Researcher: How does a small helical binder hold a surface where greasy leucines and prolines lie among arginines and aspartates, whose charges are costly to take out of water? That is the problem with our target, a PAS domain-containing protein from Tistrella.

The target sequence, possibly a single domain, is MDDFARQFETDILRLAYAYWRGLCGDAGMPLRRQIDPLDLRRLLPNLFIYDVVRAEDGSWDYRFRLVGTRISEAHGGDHRGRLLRDVHGDQWSRIEEDYHGVVRTGRPNFARRSGFAIGKDYVTYERILLPVSDAGDRVDALFGAAHYWMG

The starting minibinder is MARELSERQKERFRALGQLNGIEPDAPISDEELRKIFQDEPDLSDEDLEELKEEYRRYIRENYGR

Computed backbone of the complex, before any changes:
Amino acid sequence: MDDFARQFETDILRLAYAYWRGLCGDAGMPLRRQIDPLDLRRLLPNLFIYDVVRAEDGSWDYRFRLVGTRISEAHGGDHRGRLLRDVHGDQWSRIEEDYHGVVRTGRPNFARRSGFAIGKDYVTYERILLPVSDAGDRVDALFGAAHYWMG
Amino acid sequence: MARELSERQKERFRALGQLNGIEPDAPISDEELRKIFQDEPDLSDEDLEELKEEYRRYIRENYGR
Repeated sequence: MDDFARQFETDILRLAYAYWRGLCGDAGMPLRRQIDPLDLRRLLPNLFIYDVVRAEDGSWDYRFRLVGTRISEAHGGDHRGRLLRDVHGDQWSRIEEDYHGVVRTGRPNFARRSGFAIGKDYVTYERILLPVSDAGDRVDALFGAAHYWMG
Repeated sequence: MARELSERQKERFRALGQLNGIEPDAPISDEELRKIFQDEPDLSDEDLEELKEEYRRYIRENYGR
């Protein structure tokens, strides 16, 4: 068990992480075509994929690509195709560096925090962000899982 | 008549629709369908064709337009 995974309280995160790790091999991150969320179909309500959407000026954003129903419920609706910055609104600045860090380093991120950024302070959640590449040369997507509970 | 989908099966159809880019006529393979219905008895070729139509209907109703 590596140190990163020791932080997880839920089997949802452990299983999603183990799946992603098994696809990495020696490469450090898997290719998008290796990820099939139906291999984790029992976890689907808690899974997500964000596309990294890059602009010509070198900046980037994150767009909802796969959003399990538990994730949609937590965010107050189905936000497929929307940008994370737009969904989180004025709270995005408080959490965005977690996402940027994964893109810059190609390394996973873990967070456990209140649902402040989704307008639900009474909720606690934990989630992982796992880098994925289209061609092996950069991060093009973030694969992950989240679990929510009343705090 | 149309097969009634469980909530679990709807979740799986929804996930495929999201991954496949929301084309109302987006194809779904027999392999993908067998994964979705892995919990059920052996699916015949006729069952798979019915499920493909149900997939198209589900996507059209929830993501199409």

Modeller: Every structure and binding outcome I describe is computed, and none has been tested by experiment.

Researcher: Tell me whether mutating binder arginine 12 to alanine leaves binding better or worse.

Modeller: Far better, by prediction, and this becomes the running best. The start has no reliable placement on the target, whereas this variant docks with Ala12, in helix 1, just grazing target Leu38 and Leu44. A long, charged side chain probably fits poorly beside those leucines.

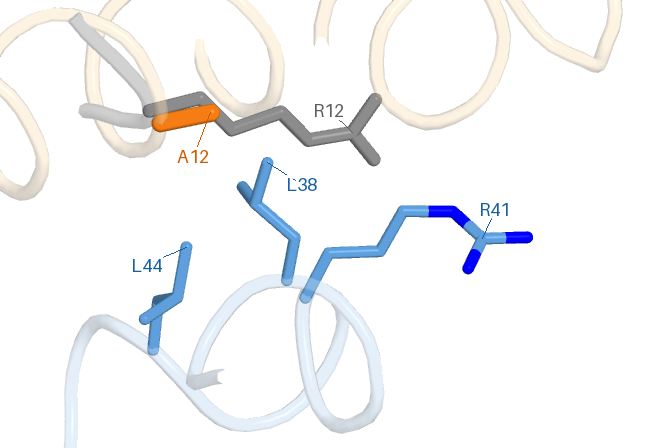
Arginine 12 to alanine, with the old side chain gray, the new one orange, and target Leu38, Arg41 and Leu44 blue. These views use one predicted model apiece and draw its polar contacts as dashes; the description keeps to bonds found in a majority of the models.

Researcher: Should I expect arginine 8 to glutamate with leucine 19 to phenylalanine to change binding?

Modeller: Predicted binding stays about level, so neither is kept. In helix 1, Glu8 turns a like-charge encounter with target Arg42 into a salt bridge. Phe19 retains the leucine's contacts and also reaches target Ile35 and Ile49. The effects may be small or may cancel.

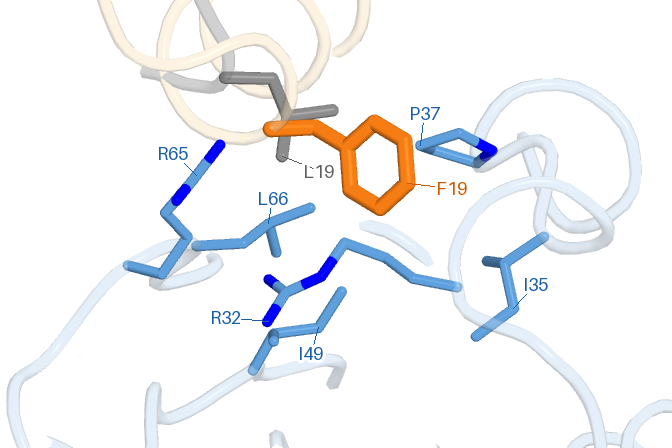
Leucine 19 to phenylalanine, with target Ile35, Pro37, Ile49 and Leu66.

Researcher: After alanine 12 to glycine and lysine 35 to serine, does it bind more or less avidly?

Modeller: Less avidly, the prediction suggests. Gly12 still grazes the same leucines. In helix 2, Ser35 rests against target Leu38 but loses the lysine's salt bridges to target Asp36 and Asp39. Binder Gln18 gains a hydrogen bond to target Asp78, but the lost charge, or glycine loosening the helix, may outweigh it.

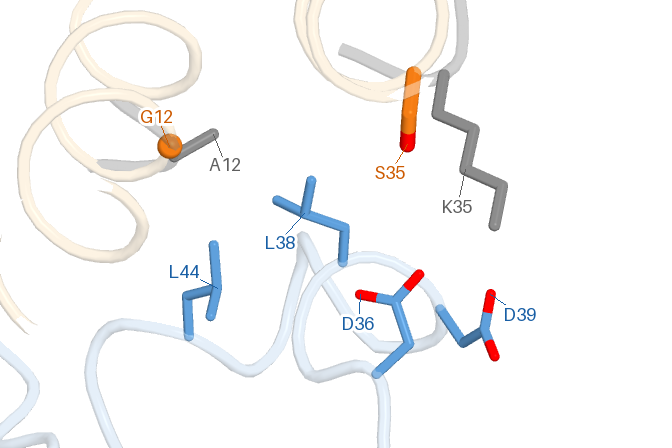
Lysine 35 to serine and alanine 12 to glycine, with target Asp36, Leu38, Asp39 and Leu44.

Researcher: Describe how isoleucine 22 to threonine with serine 29 to phenylalanine compares with the running best.

Modeller: It is predicted to bind far more weakly, with no dependable docking. Neither original loop residue touches the target steadily, so the contacts don't explain this.

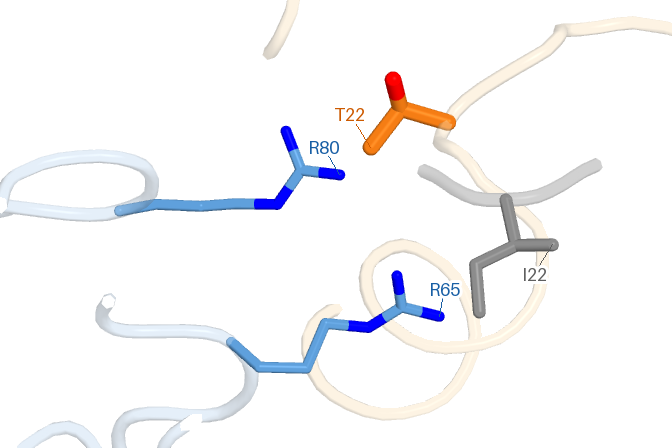
Isoleucine 22 to threonine, overlaid on the earlier design's pose, with target Arg65 and Arg80.

Researcher: What does glutamate 11 to tyrosine do to the strength of the complex?

Modeller: It greatly weakens the modelled complex. Glu11, in helix 1, lies against target Leu44, Pro45 and Thr69, hydrogen bonding to that threonine's side chain and backbone. With tyrosine the placement becomes uncertain, perhaps because a bulky ring cannot reproduce those bonds.

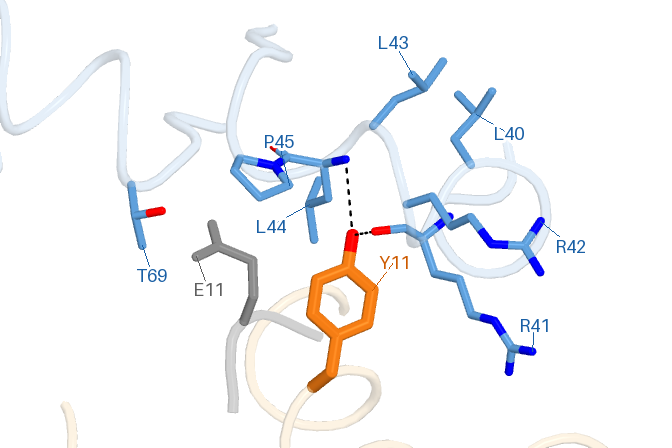
Glutamate 11 to tyrosine, with target Leu44, Pro45 and Thr69.

Researcher: Does lysine 35 to tyrosine undermine what the running best does well?

Modeller: Yes, predicted binding drops. Tyr35 touches target Leu38 and hydrogen bonds to target Asp39, but a neutral ring seems a poor substitute for a positive charge paired with the aspartates.

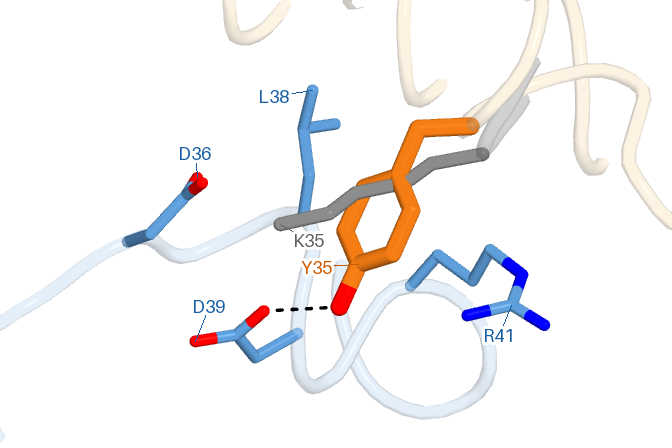
Lysine 35 to tyrosine, with target Asp36, Leu38 and Asp39.

Researcher: Is binding better or worse with glutamine 18 to valine?

Modeller: Worse, as computed. This helix 1 position still leans on target Leu66 and Arg80, but loses its hydrogen bonds to Arg80 and the target's Val67 backbone. Valine has no amide to offer, and its neighbours suffer too: binder Arg14 loses hydrogen bonds to target Val67 and Ser72, and binder Leu19 leaves target Leu66.

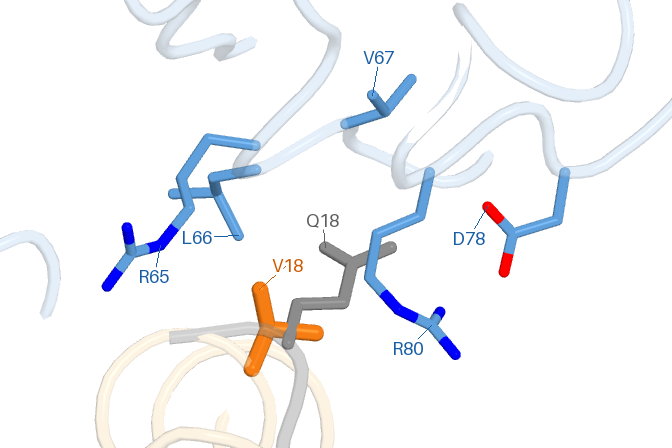
Glutamine 18 to valine, with target Leu66, Val67 and Arg80.

Researcher: Would isoleucine 36 to leucine with glutamine 38 to asparagine leave binding intact?

Modeller: Expect a large change for the worse. Leu36, in helix 2, still meets target Leu38. The shorter Asn38, in a loop, keeps a hydrogen bond to target Arg41 but no longer lies against it. So modest a difference hardly explains the drop, and neither mutation can be singled out.

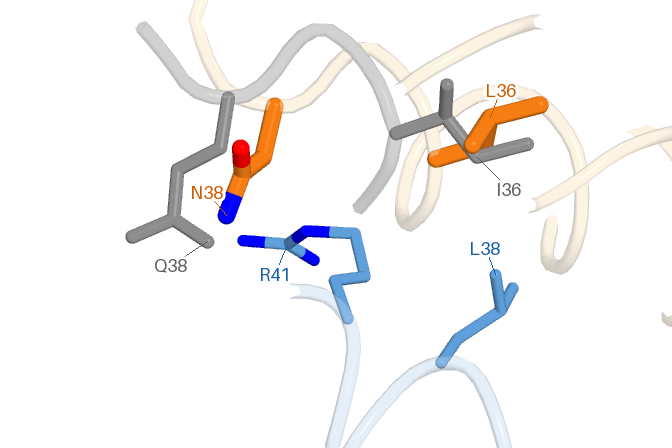
Isoleucine 36 to leucine and glutamine 38 to asparagine, with target Leu38 and Arg41.

Researcher: After alanine 12 to lysine, is binding more or less avid?

Modeller: Far less avid, by prediction. Alanine's light touch on the target leucines gives way to no settled arrangement at all. Lysine echoes the starting arginine, suggesting that long, positive side chains don't suit this spot.

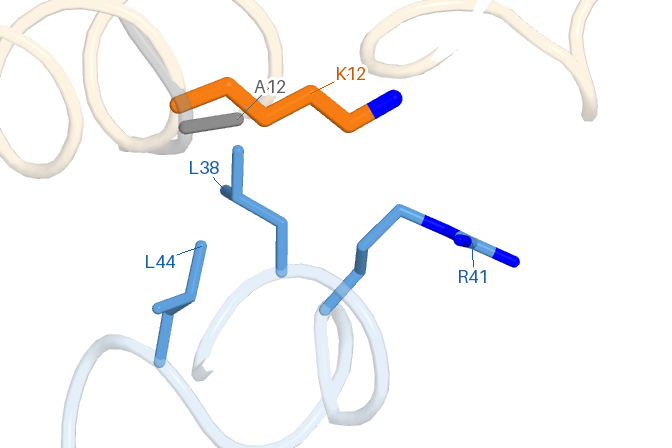
Alanine 12 to lysine, with target Leu38, Arg41 and Leu44.

Researcher: How does arginine 8 to glutamate with glutamate 32 to glutamine compare?

Modeller: It is predicted to bind more tightly, and both mutations join the running best. Glu8 replaces a like-charge approach with salt bridges to target Arg41 and Arg42, while Gln32, in helix 2, touches target Leu38 as before. Charge pairing is a plausible reason, but no step isolates it, and Glu8 brings no net gain alongside Phe19.

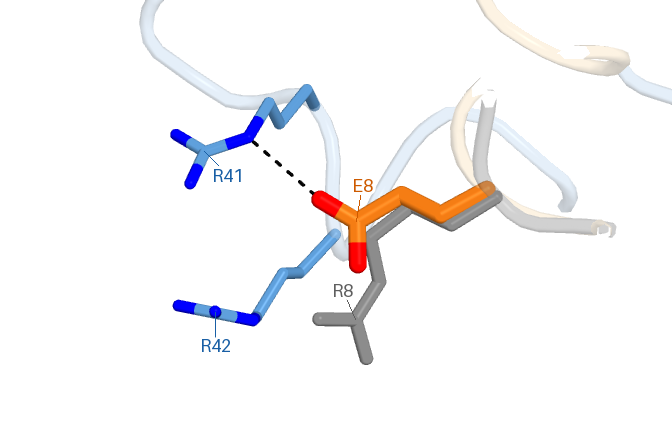
Arginine 8 to glutamate, with target Arg41 and Arg42.

Researcher: What does leucine 19 to tyrosine do to the complex?

Modeller: It weakens it in the model. Tyr19 keeps contact with target Pro37 and Leu66 and the backbone hydrogen bond to target Arg65, and adds target Ile49. The contacts don't explain the loss, though burying a hydroxyl among nonpolar residues may be costly.

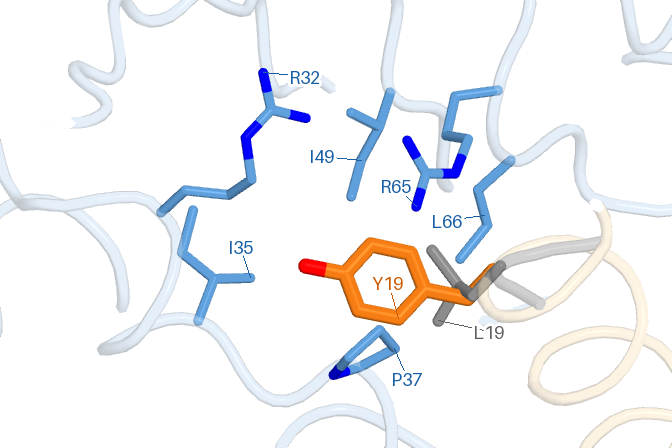
Leucine 19 to tyrosine, with target Pro37, Ile49, Arg65 and Leu66.

Researcher: Do glutamate 11 to tryptophan and alanine 15 to arginine undermine the running best?

Modeller: Yes, severely, the prediction says. No convincing docking remains. Tryptophan removes the carboxylate that bonds to target Thr69, and arginine may crowd the place where Ala15, in helix 1, meets target Leu44. Either could be responsible.

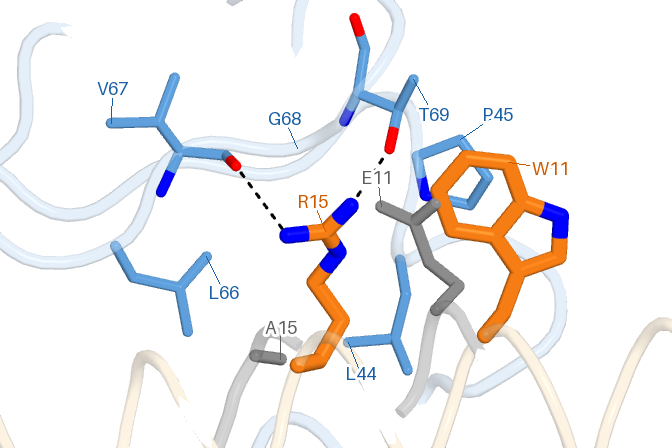
Glutamate 11 to tryptophan and alanine 15 to arginine, with target Leu44, Pro45 and Thr69.

Researcher: Tell me whether isoleucine 22 to phenylalanine leaves binding better or worse.

Modeller: Better, as modelled, and it is carried forward. Isoleucine makes no lasting contact, whereas Phe22 reaches from its loop to target Arg80. Aromatic rings pair well with arginine's flat, charged end, which may account for the gain.

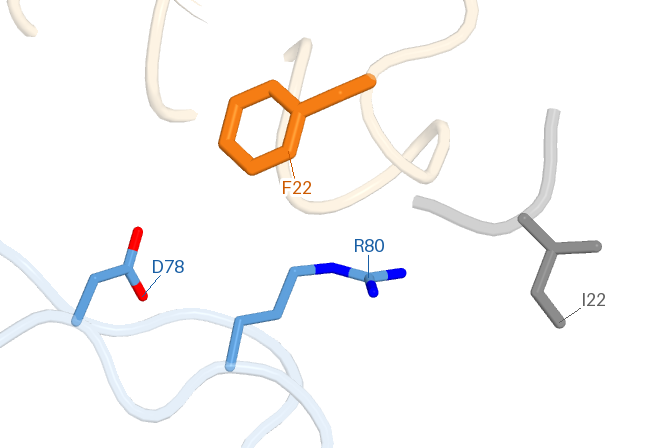
Isoleucine 22 to phenylalanine, with the old binder overlaid on the variant's pose beside target Asp78 and Arg80.

Researcher: Should I expect alanine 15 to serine to change binding?

Modeller: Predicted binding is essentially intact, and the running best keeps alanine. Both sit against target Leu44, so serine is apparently small enough to fit.

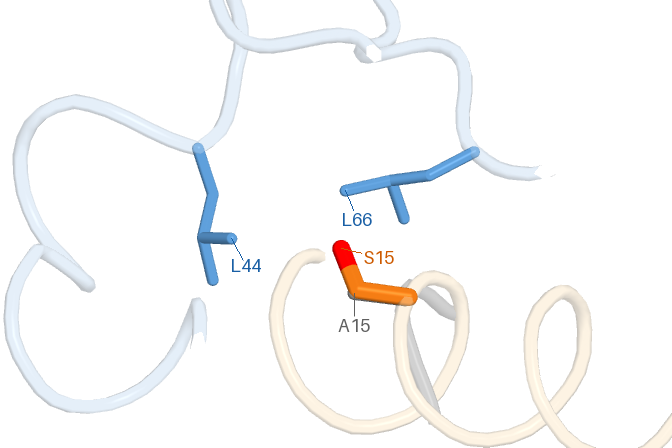
Alanine 15 to serine, with target Leu44 and Leu66.

Researcher: After glutamate 11 to arginine, does it bind more or less avidly?

Modeller: Less avidly, in the model. Arg11 still touches target Pro45 but loses target Leu44 and the hydrogen bonds to target Thr69. Arginine donates hydrogen bonds where the site seems to want an acceptor.

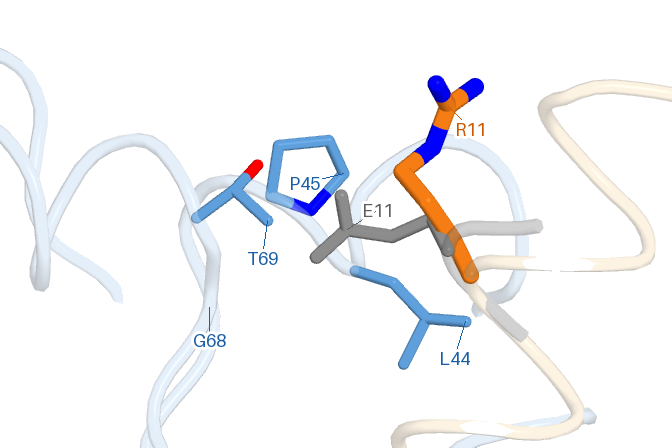
Glutamate 11 to arginine, with target Leu44, Pro45 and Thr69.

Researcher: Describe binding with glutamate 11 to aspartate and glutamine 32 to phenylalanine.

Modeller: It is predicted to be far weaker than the running best. Asp11 keeps the charge and still meets target Leu44 and Pro45, but loses target Thr69, presumably for lack of reach. Phe32 stays on target Leu38, while binder Leu16 loses contact with that leucine. Both mutations may contribute.

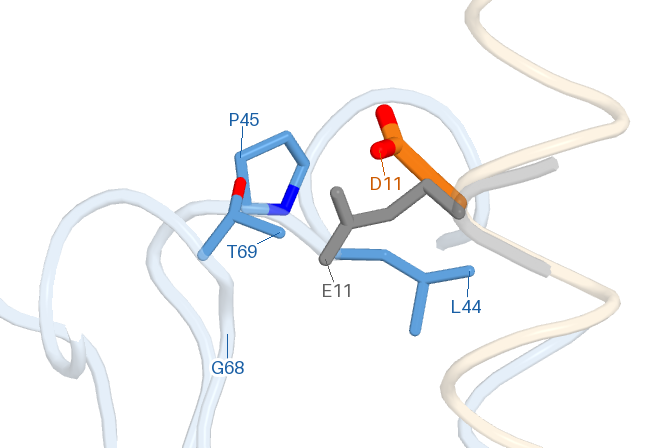
Glutamate 11 to aspartate, with target Leu44, Pro45 and Thr69.

Researcher: Does lysine 35 to histidine undermine the running best?

Modeller: Yes, computed binding falls. His35 touches target Leu38 and Asp39 and hydrogen bonds to that leucine's backbone, but the salt bridges are gone. Histidine is mostly neutral, so this points to a need for charge, as the serine and tyrosine variants do.

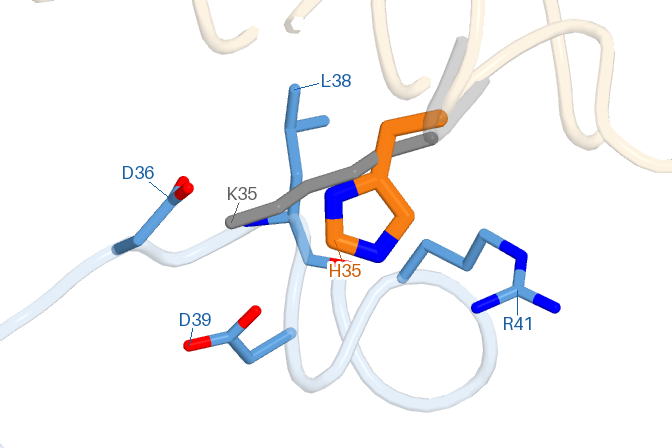
Lysine 35 to histidine, with target Asp36, Leu38 and Asp39.

Researcher: Which design is best overall?

Modeller: The one combining arginine 8 to glutamate, arginine 12 to alanine, isoleucine 22 to phenylalanine and glutamate 32 to glutamine. It is predicted to bind far better than the start, with a confidently modelled interface.

Its sequence is MARELSEEQKEAFRALGQLNGFEPDAPISDEQLRKIFQDEPDLSDEDLEELKEEYRRYIRENYGR

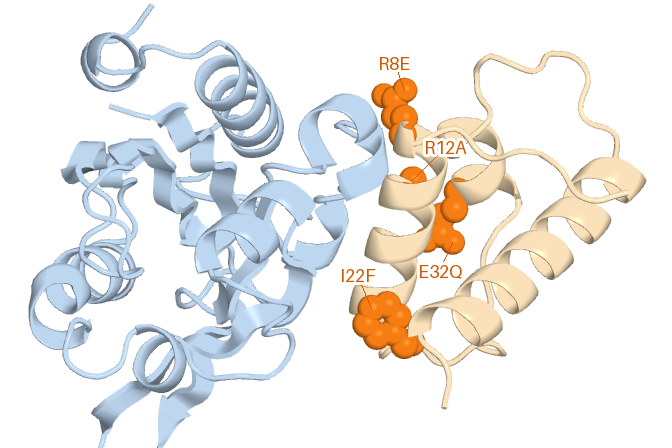
The whole final complex, with the target pale blue, the binder pale orange, and side chains that differ from the start as orange spheres.

Researcher: So what does this target want from a binder?

Modeller: Along helix 1, the predictions favor polar side chains with the right reach: Glu11 for target Thr69, Gln18 for the target's Val67 backbone and, less certainly, Glu8 for target Arg42. Binder Arg14 bonds to target Val67, Ser72 and Asp78, though no step varies it. Beside the target's leucines they favor small residues, alanine at 12 and alanine or serine at 15.

Further along, they favor leucine at 19 against target Pro37, an aromatic ring at 22 against target Arg80, and a positive lysine at 35 for target Asp36 and Asp39. Binder Leu16, Gln32 and Ile36 gather around target Leu38, and binder Gln38 holds target Arg41.

They argue against long positive residues at 12, rings or a reversed charge at 11, valine at 18, tyrosine at 19 and neutral replacements at 35. Shortening Glu11 or Gln38 is also suspect, though that evidence comes only from paired mutations.